Side-chain changes in a minibinder against LolA

The target is the outer membrane lipoprotein carrier protein LolA from Vagococcus.

Target sequence: MKEIFWKNLEDGAVESAELVKFSQFLLSYSSIIETDSTTYTLMVYFTHQGVVREFEIKENEELIFIGRKNRDWWINSDSLSNSQNIDFIDISLTPFTNTLPILFMKNNKIKKEAFPMLFIDVANHKFKIVQQQYTLMGDEVLYENLNSNYSNTLTIDQDNLTLDYPNVFTRLKKESAEN

Starting binder sequence: NNSRDSKKKLDRVLFSFILQDLVMFYKDNGGDKDKTAKQILAKYSDYKLPESMVFDGLEKAEAYIKENPDATELQVAEQVLAMSFEDFLEFMNQ

In silico complex, binder last:
Amino acid sequence: MKEIFWKNLEDGAVESAELVKFSQFLLSYSSIIETDSTTYTLMVYFTHQGVVREFEIKENEELIFIGRKNRDWWINSDSLSNSQNIDFIDISLTPFTNTLPILFMKNNKIKKEAFPMLFIDVANHKFKIVQQQYTLMGDEVLYENLNSNYSNTLTIDQDNLTLDYPNVFTRLKKESAEN
Amino acid sequence: NNSRDSKKKLDRVLFSFILQDLVMFYKDNGGDKDKTAKQILAKYSDYKLPESMVFDGLEKAEAYIKENPDATELQVAEQVLAMSFEDFLEFMNQ
């Protein structure tokens, strides 16, 4: 079990996250994200390769997204056609999901690759497929959104979790954090 | 207390993924339960699942599909989970 804390630099939201290896091949990420007015609860179940099997997002205790991978993605009971090859999600509220393609790339010795991502725009209750490219450069990772031409270079720790995502997220020190 | 609830939740999630794969393999194998059981036992070999537990899951899935021909694979897996989770918990707690 590993505890992680992040701050959203745009709105000041604080994330308290927990990463758990609960089997030989499966991990869970869970977090609580507090904004001024809204509490979000996130859950993501994924493999050591970063491949996602299920996620849930609650907004003030109301389940607003449940995504399950069964052949294609099923999001809130609707199947997303031709999505079987989408392995990763990108949840707008957290830098955690950047770790998923990084795990895949390191496990397969890939230094640069573009991926279709299931992007979850939590605030607007919408999702879409976006093309994202990752370039591994040691403890730095170049992220590029190929649909919008946005890019940023983030830093990662030894577990491939975001340390600094300039102007977007920063890792908080956890000297007093426990659990 | 919180760690026990977390373990139970994670055990439920694990069993859900096993059953989702079981239903998918069952359908891809044209209902061949022996072939499906071999695939499940191989994929999840680290858990040392009892063969009887896998076949019990297959029997329940097959019965539910017969009664509910419009059910999705996810619906079948959820129903078998509901019927079998306490037995799975007992196995996991041994």

Every structure and binding outcome described here is a computed prediction, and nothing has been measured.

The first round changes binder Leu10 to Phe and Leu14 to Asp. Predicted affinity for this variant goes down sharply. In the starting design, both leucines sit on helix 1, where Leu10 rests against target Phe22 and Leu14 grazes target Phe22 and Leu26. The variant cannot be placed reliably on LolA. Extra bulk or a charge beside this hydrophobic patch could be responsible. The starting design remains the current lead.

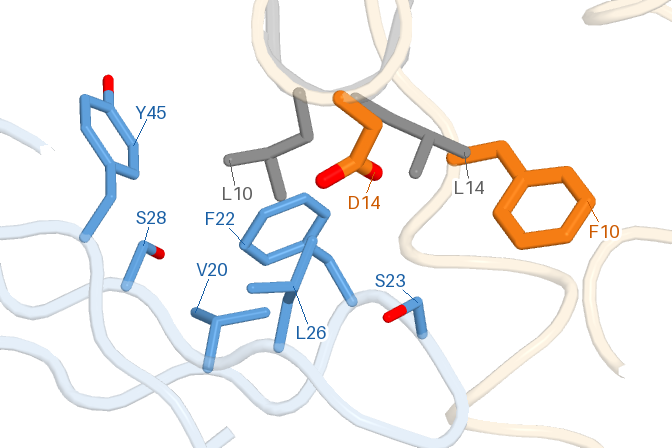
Leu10 to Phe and Leu14 to Asp, laid onto the earlier pose near target Phe22, Leu26 and Tyr45, with old side chains gray, new ones orange and target residues blue. Throughout, dashed lines are the polar contacts of just the one model drawn; the description keeps to bonds found in a majority of the models.

When Leu10 to Trp and Asp21 to Trp are modeled, the complex is greatly destabilized. One large ring replaces the leucine against target Phe22, and the other removes the helix 1 carboxylate that forms a salt bridge with target Arg53. No dependable binding arrangement emerges, so crowding and the lost charge pair are both only possible explanations.

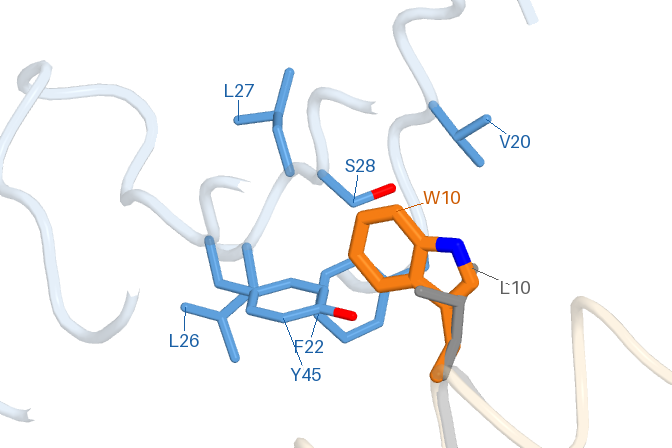
Leu10 to Trp, laid onto the earlier pose near target Val20, Phe22, Leu26 and Tyr45.

The variant with Leu14 to Ala and Asp46 to Asn shows much poorer predicted binding. In the current lead, Leu14 borders the hydrophobic patch and Asp46, on helix 2, lies against target Gln24. The variant docks differently, with Ala14 just reaching target Leu63 and Ile66, and Asn46 brushing target Lys58. Modest contacts may help set the binder's orientation, though the two changes cannot be judged separately.

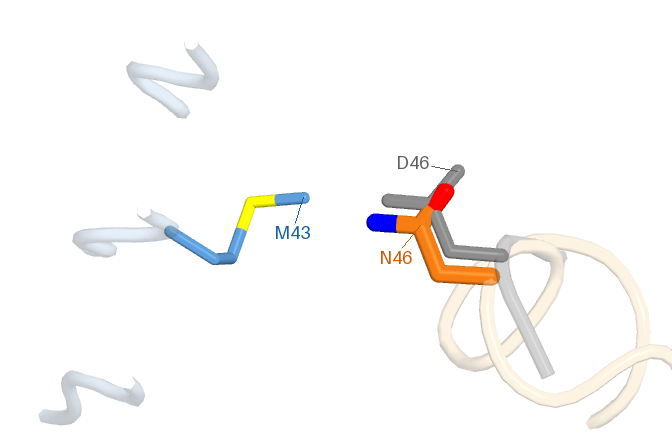
Asp46 to Asn, with the old binder laid onto the new pose and target Met43 drawn.

Let's talk about Val13 to Asn and Glu78 to Lys. Together they badly hurt predicted binding, leaving no trustworthy model of the complex. Binder Val13 normally nestles against target Phe22 and Tyr45, rings that probably suit a polar amide poorly. Binder Glu78, on helix 4, forms a salt bridge with target Arg68, so lysine would be expected to turn an attraction into a repulsion.

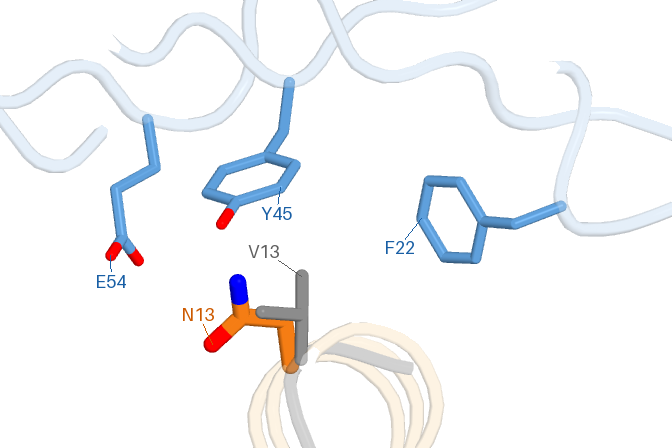
Val13 to Asn, laid onto the earlier pose near target Phe22, Tyr45 and Glu54.

The variant assessed next carries Asp28 to Gln and Tyr47 to Leu, and its predicted binding is far weaker than that of the current lead. Binder Asp28 pairs with target Arg71, while binder Tyr47 lies against target Ser23 and hydrogen bonds to it. Glutamine lacks the charge, and leucine lacks the ring and hydroxyl. The variant's position on LolA is uncertain, and this round alone cannot say which loss matters.

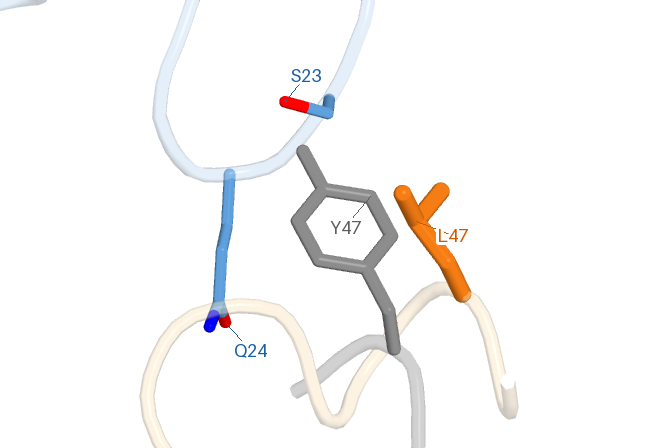
Tyr47 to Leu, with target Ser23 and Gln24.

With Gln20 to Trp and Met24 to Ser, predicted affinity drops steeply. Binder Gln20 lightly touches a polar, largely basic surface that includes target Arg53, Arg68 and Lys69, and binder Met24 leans on target Arg71. Tryptophan may be too bulky here, and serine may be too short to replace the methionine contact, but the variant yields no reliable complex in which to check either idea.

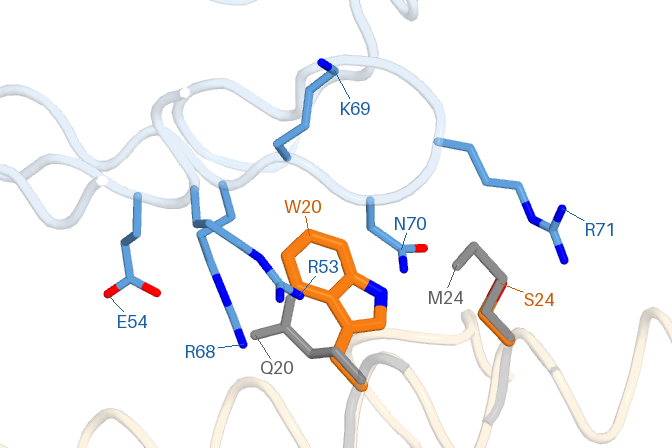
Gln20 to Trp and Met24 to Ser, laid onto the earlier pose near target Arg53, Arg68 and Arg71.

When Glu78 to Asp and Glu90 to Ala are modeled, the complex is greatly stabilized. Both positions are on binder helix 4. The shorter Asp78 keeps the salt bridge to target Arg68 without the packing that glutamate supplied, and position 90 has no lasting target contact before or after. A less flexible acid may cost less to hold in place, and alanine generally favors helices, but the contacts do not explain so large a gain. Both changes are carried forward in the new current lead.

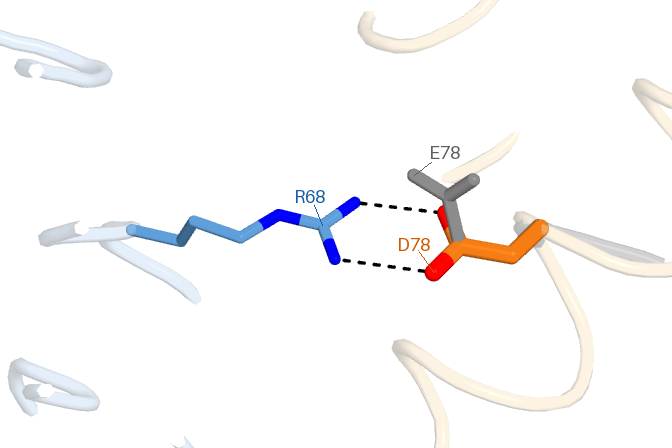
Glu78 to Asp, with target Arg68.

The variant with Phe17 to Glu and Leu74 to Pro shows far poorer predicted binding. Binder Phe17 lies across target Leu26, Tyr45, Arg53 and Glu54, and binder Leu74 fits against target Arg68, Asn70 and Trp74. The variant finds no convincing placement. Glutamate would trade a broad ring for a charge beside the target's own Glu54, while proline would offer less packing surface and could distort the start of helix 4.

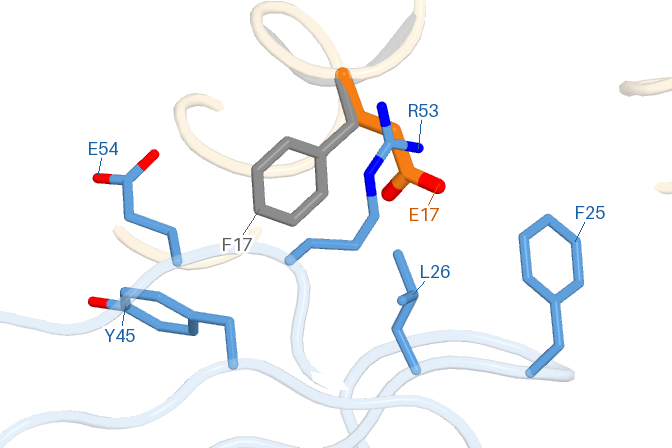
Phe17 to Glu, laid onto the earlier pose near target Leu26, Tyr45, Arg53 and Glu54.

Now consider Ser45 to Pro and Tyr64 to Phe. They leave predicted binding about the same. On binder helix 2, Pro45 picks up a contact with target Phe25 that serine did not make, while position 64, on helix 3, makes no consistent target contact in either form. An added contact need not mean a better design, and neither change is kept.

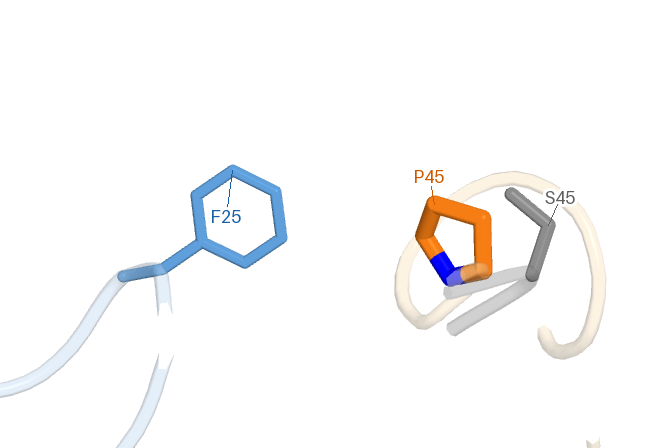
Ser45 to Pro, with target Phe25.

This round assesses Gln20 to Glu with Glu73 to Asp, and predicted binding is on par with the current lead. Binder Glu20 turns a glancing contact into salt bridges with target Arg53 and Arg68, but also sits near the like charge of target Glu54. Binder Glu73 has a hydrogen bond to target Asn70 and a salt bridge to target Arg71, whereas the shorter Asp73 scarcely reaches either. Gains and losses may cancel, and the current lead stands.

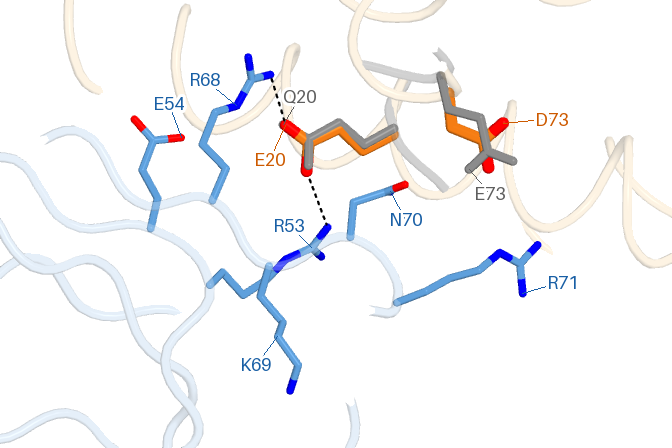
Gln20 to Glu and Glu73 to Asp, with target Arg53, Glu54, Arg68, Asn70 and Arg71.

Predicted affinity for the variant with Leu10 to Ile and Leu74 to Gln falls a long way. Ile10 still meets target Phe22 and adds target Tyr45, but Gln74 retains only target Arg68, losing Asn70 and Trp74. Elsewhere, binder Phe17 and Gln20 gain hydrogen bonds to target Arg53, while binder Val13, Asp46 and Glu73 lose their respective contacts with target Phe22, Gln24 and Asn70. The cost may come from lost nonpolar packing on the tryptophan, from a shift caused by the differently branched isoleucine, or from both.

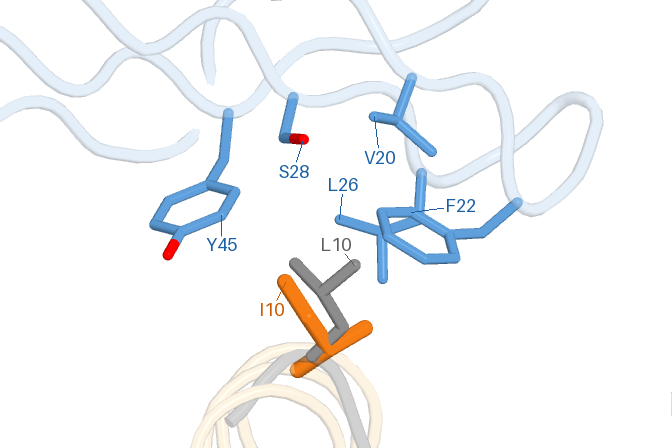
Leu10 to Ile, with target Val20, Phe22, Leu26 and Tyr45.

When Asp5 to Val and Tyr47 to Leu are modeled, the complex is stabilized. Val5, in the binder's N-terminal loop, settles against target Met43, where aspartate had no lasting contact. Its neighbors engage too, with binder Ser3 hydrogen bonding to target Glu18 and binder Arg4 to target Ser16. Leu47 gives up the tyrosine's contact with target Ser23. A plausible reading is that a nonpolar side chain anchors the loop, although neither change is tested alone. Leu47 is tolerated here, which casts suspicion on Asp28 to Gln in the earlier pairing. This variant, with both changes, becomes the current lead.

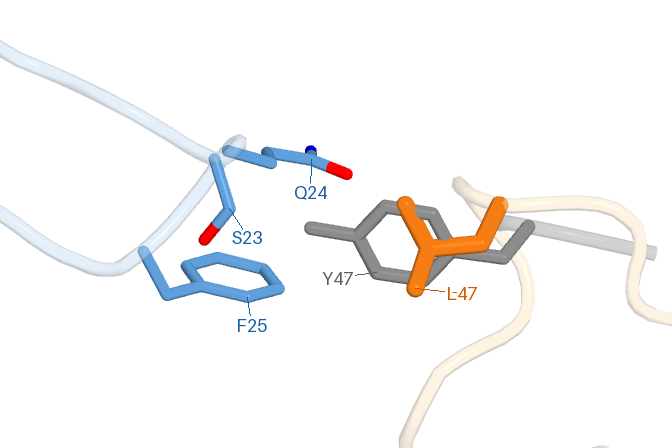
Tyr47 to Leu, with target Ser23, Gln24 and Phe25.

The variant with Lys9 to Glu and Glu73 to Asp shows essentially unchanged predicted binding. The salt bridge from binder Lys9 to target Glu56 disappears, as does a hydrogen bond from binder Tyr44 to target Arg53. Asp73 this time keeps the salt bridge to target Arg71, though not the hydrogen bond to target Asn70. The lost polar contacts appear dispensable, perhaps because water can replace them. Neither change is adopted.

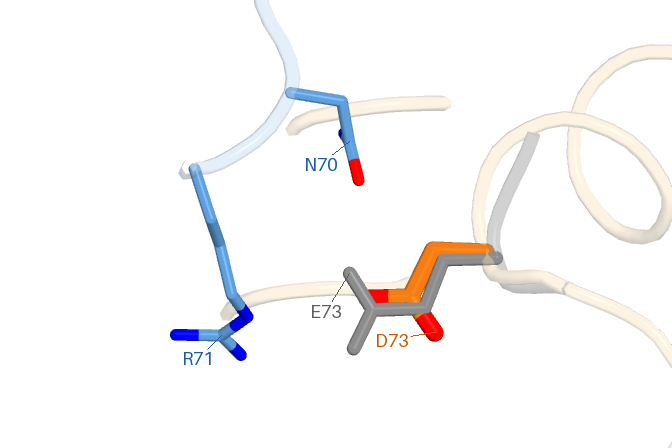
Glu73 to Asp, with target Asn70 and Arg71.

Let's turn to Lys27 to Glu and Asp46 to Glu. They make no real difference to predicted binding. Binder position 27 only skims target Arg71 with either charge, and Glu46 rests on target Gln24 as aspartate did. Similar contacts fit the similar outcome, and the current lead is retained.

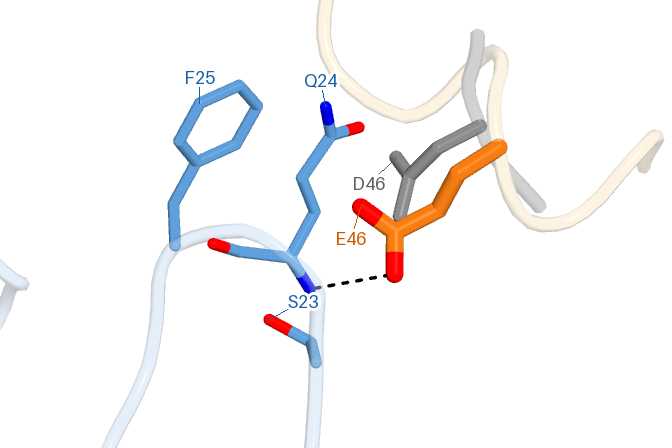
Asp46 to Glu, with target Ser23, Gln24 and Phe25.

Here the variant under assessment has Val13 to Ala and Lys43 to Leu, and its predicted binding roughly matches that of the current lead. Ala13 still touches target Phe22 and Tyr45. Leu43 removes a positive charge near target Arg53 and makes a backbone hydrogen bond to target Gln24. Meanwhile binder Arg4 rearranges, gaining a salt bridge to target Glu18, and binder Val5 leaves target Met43. These effects may offset one another, and the changes are not carried forward.

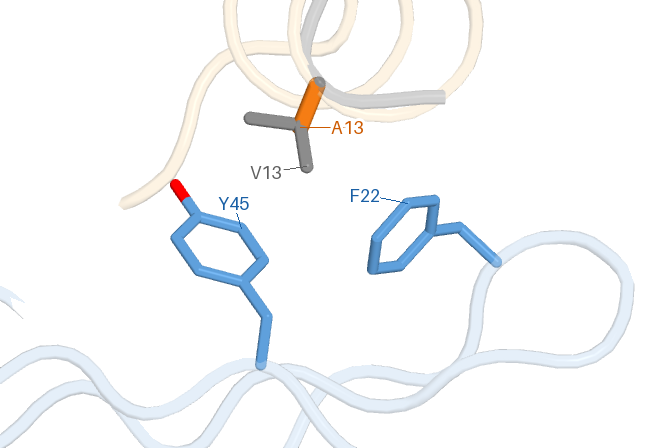
Val13 to Ala, with target Phe22 and Tyr45.

For Val13 to Ile with Phe17 to Gln, predicted affinity goes down. Ile13 keeps target Tyr45 but loses target Phe22. Gln17 still lies against target Tyr45 and Arg53 and hydrogen bonds to the arginine, yet lacks the ring's contacts with target Leu26 and Glu54. Binder Tyr44 also trades its hydrogen bond to target Arg53 for contact with target Phe25. The new interactions seem not to repay the thinner coverage of the hydrophobic patch.

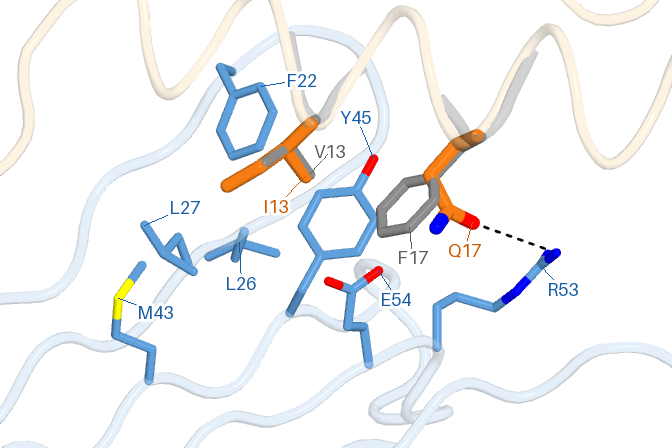
Phe17 to Gln and Val13 to Ile, with target Phe22, Leu26, Tyr45, Arg53 and Glu54.

The best design overall is the current lead from round twelve, which carries Asp5 to Val, Tyr47 to Leu, Glu78 to Asp and Glu90 to Ala. Its predicted binding is far better than that of the starting design, and its interface is modeled with confidence.

Final binder sequence: NNSRVSKKKLDRVLFSFILQDLVMFYKDNGGDKDKTAKQILAKYSDLKLPESMVFDGLEKAEAYIKENPDATELQVADQVLAMSFEDFLAFMNQ

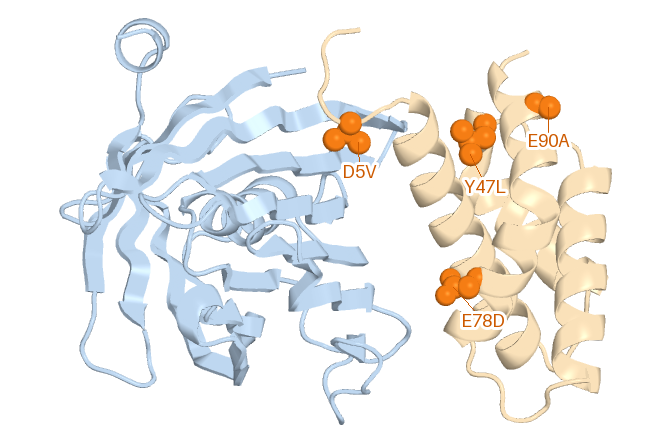
The whole final complex, with LolA pale blue, the binder pale orange and the side chains that differ from the start as orange spheres.

The predictions favor a binder that covers target Phe22, Leu26 and Tyr45 with a nonpolar helix face: leucines at 10 and 14, a small side chain such as valine or alanine at 13, and phenylalanine at 17. They also favor binder Leu74 against target Trp74, binder Met24 against target Arg71, and a nonpolar residue at 5 within reach of target Met43. The target's arginines are best met by acids, with binder Asp21 facing Arg53, Asp78 facing Arg68, and Asp28 and either acid at 73 facing Arg71. Binder positions 9, 27, 43, 45 and 64 appear more forgiving.

Because every change is tested with a partner, the advice on any single position is an inference. Within that limit, the predictions argue against large rings at binder positions 10, 20 and 21, polar or charged replacements in the nonpolar contacts, much shorter side chains at 14 and 24, proline at 74, and removing or reversing the negative charge at 21, 28 or 78.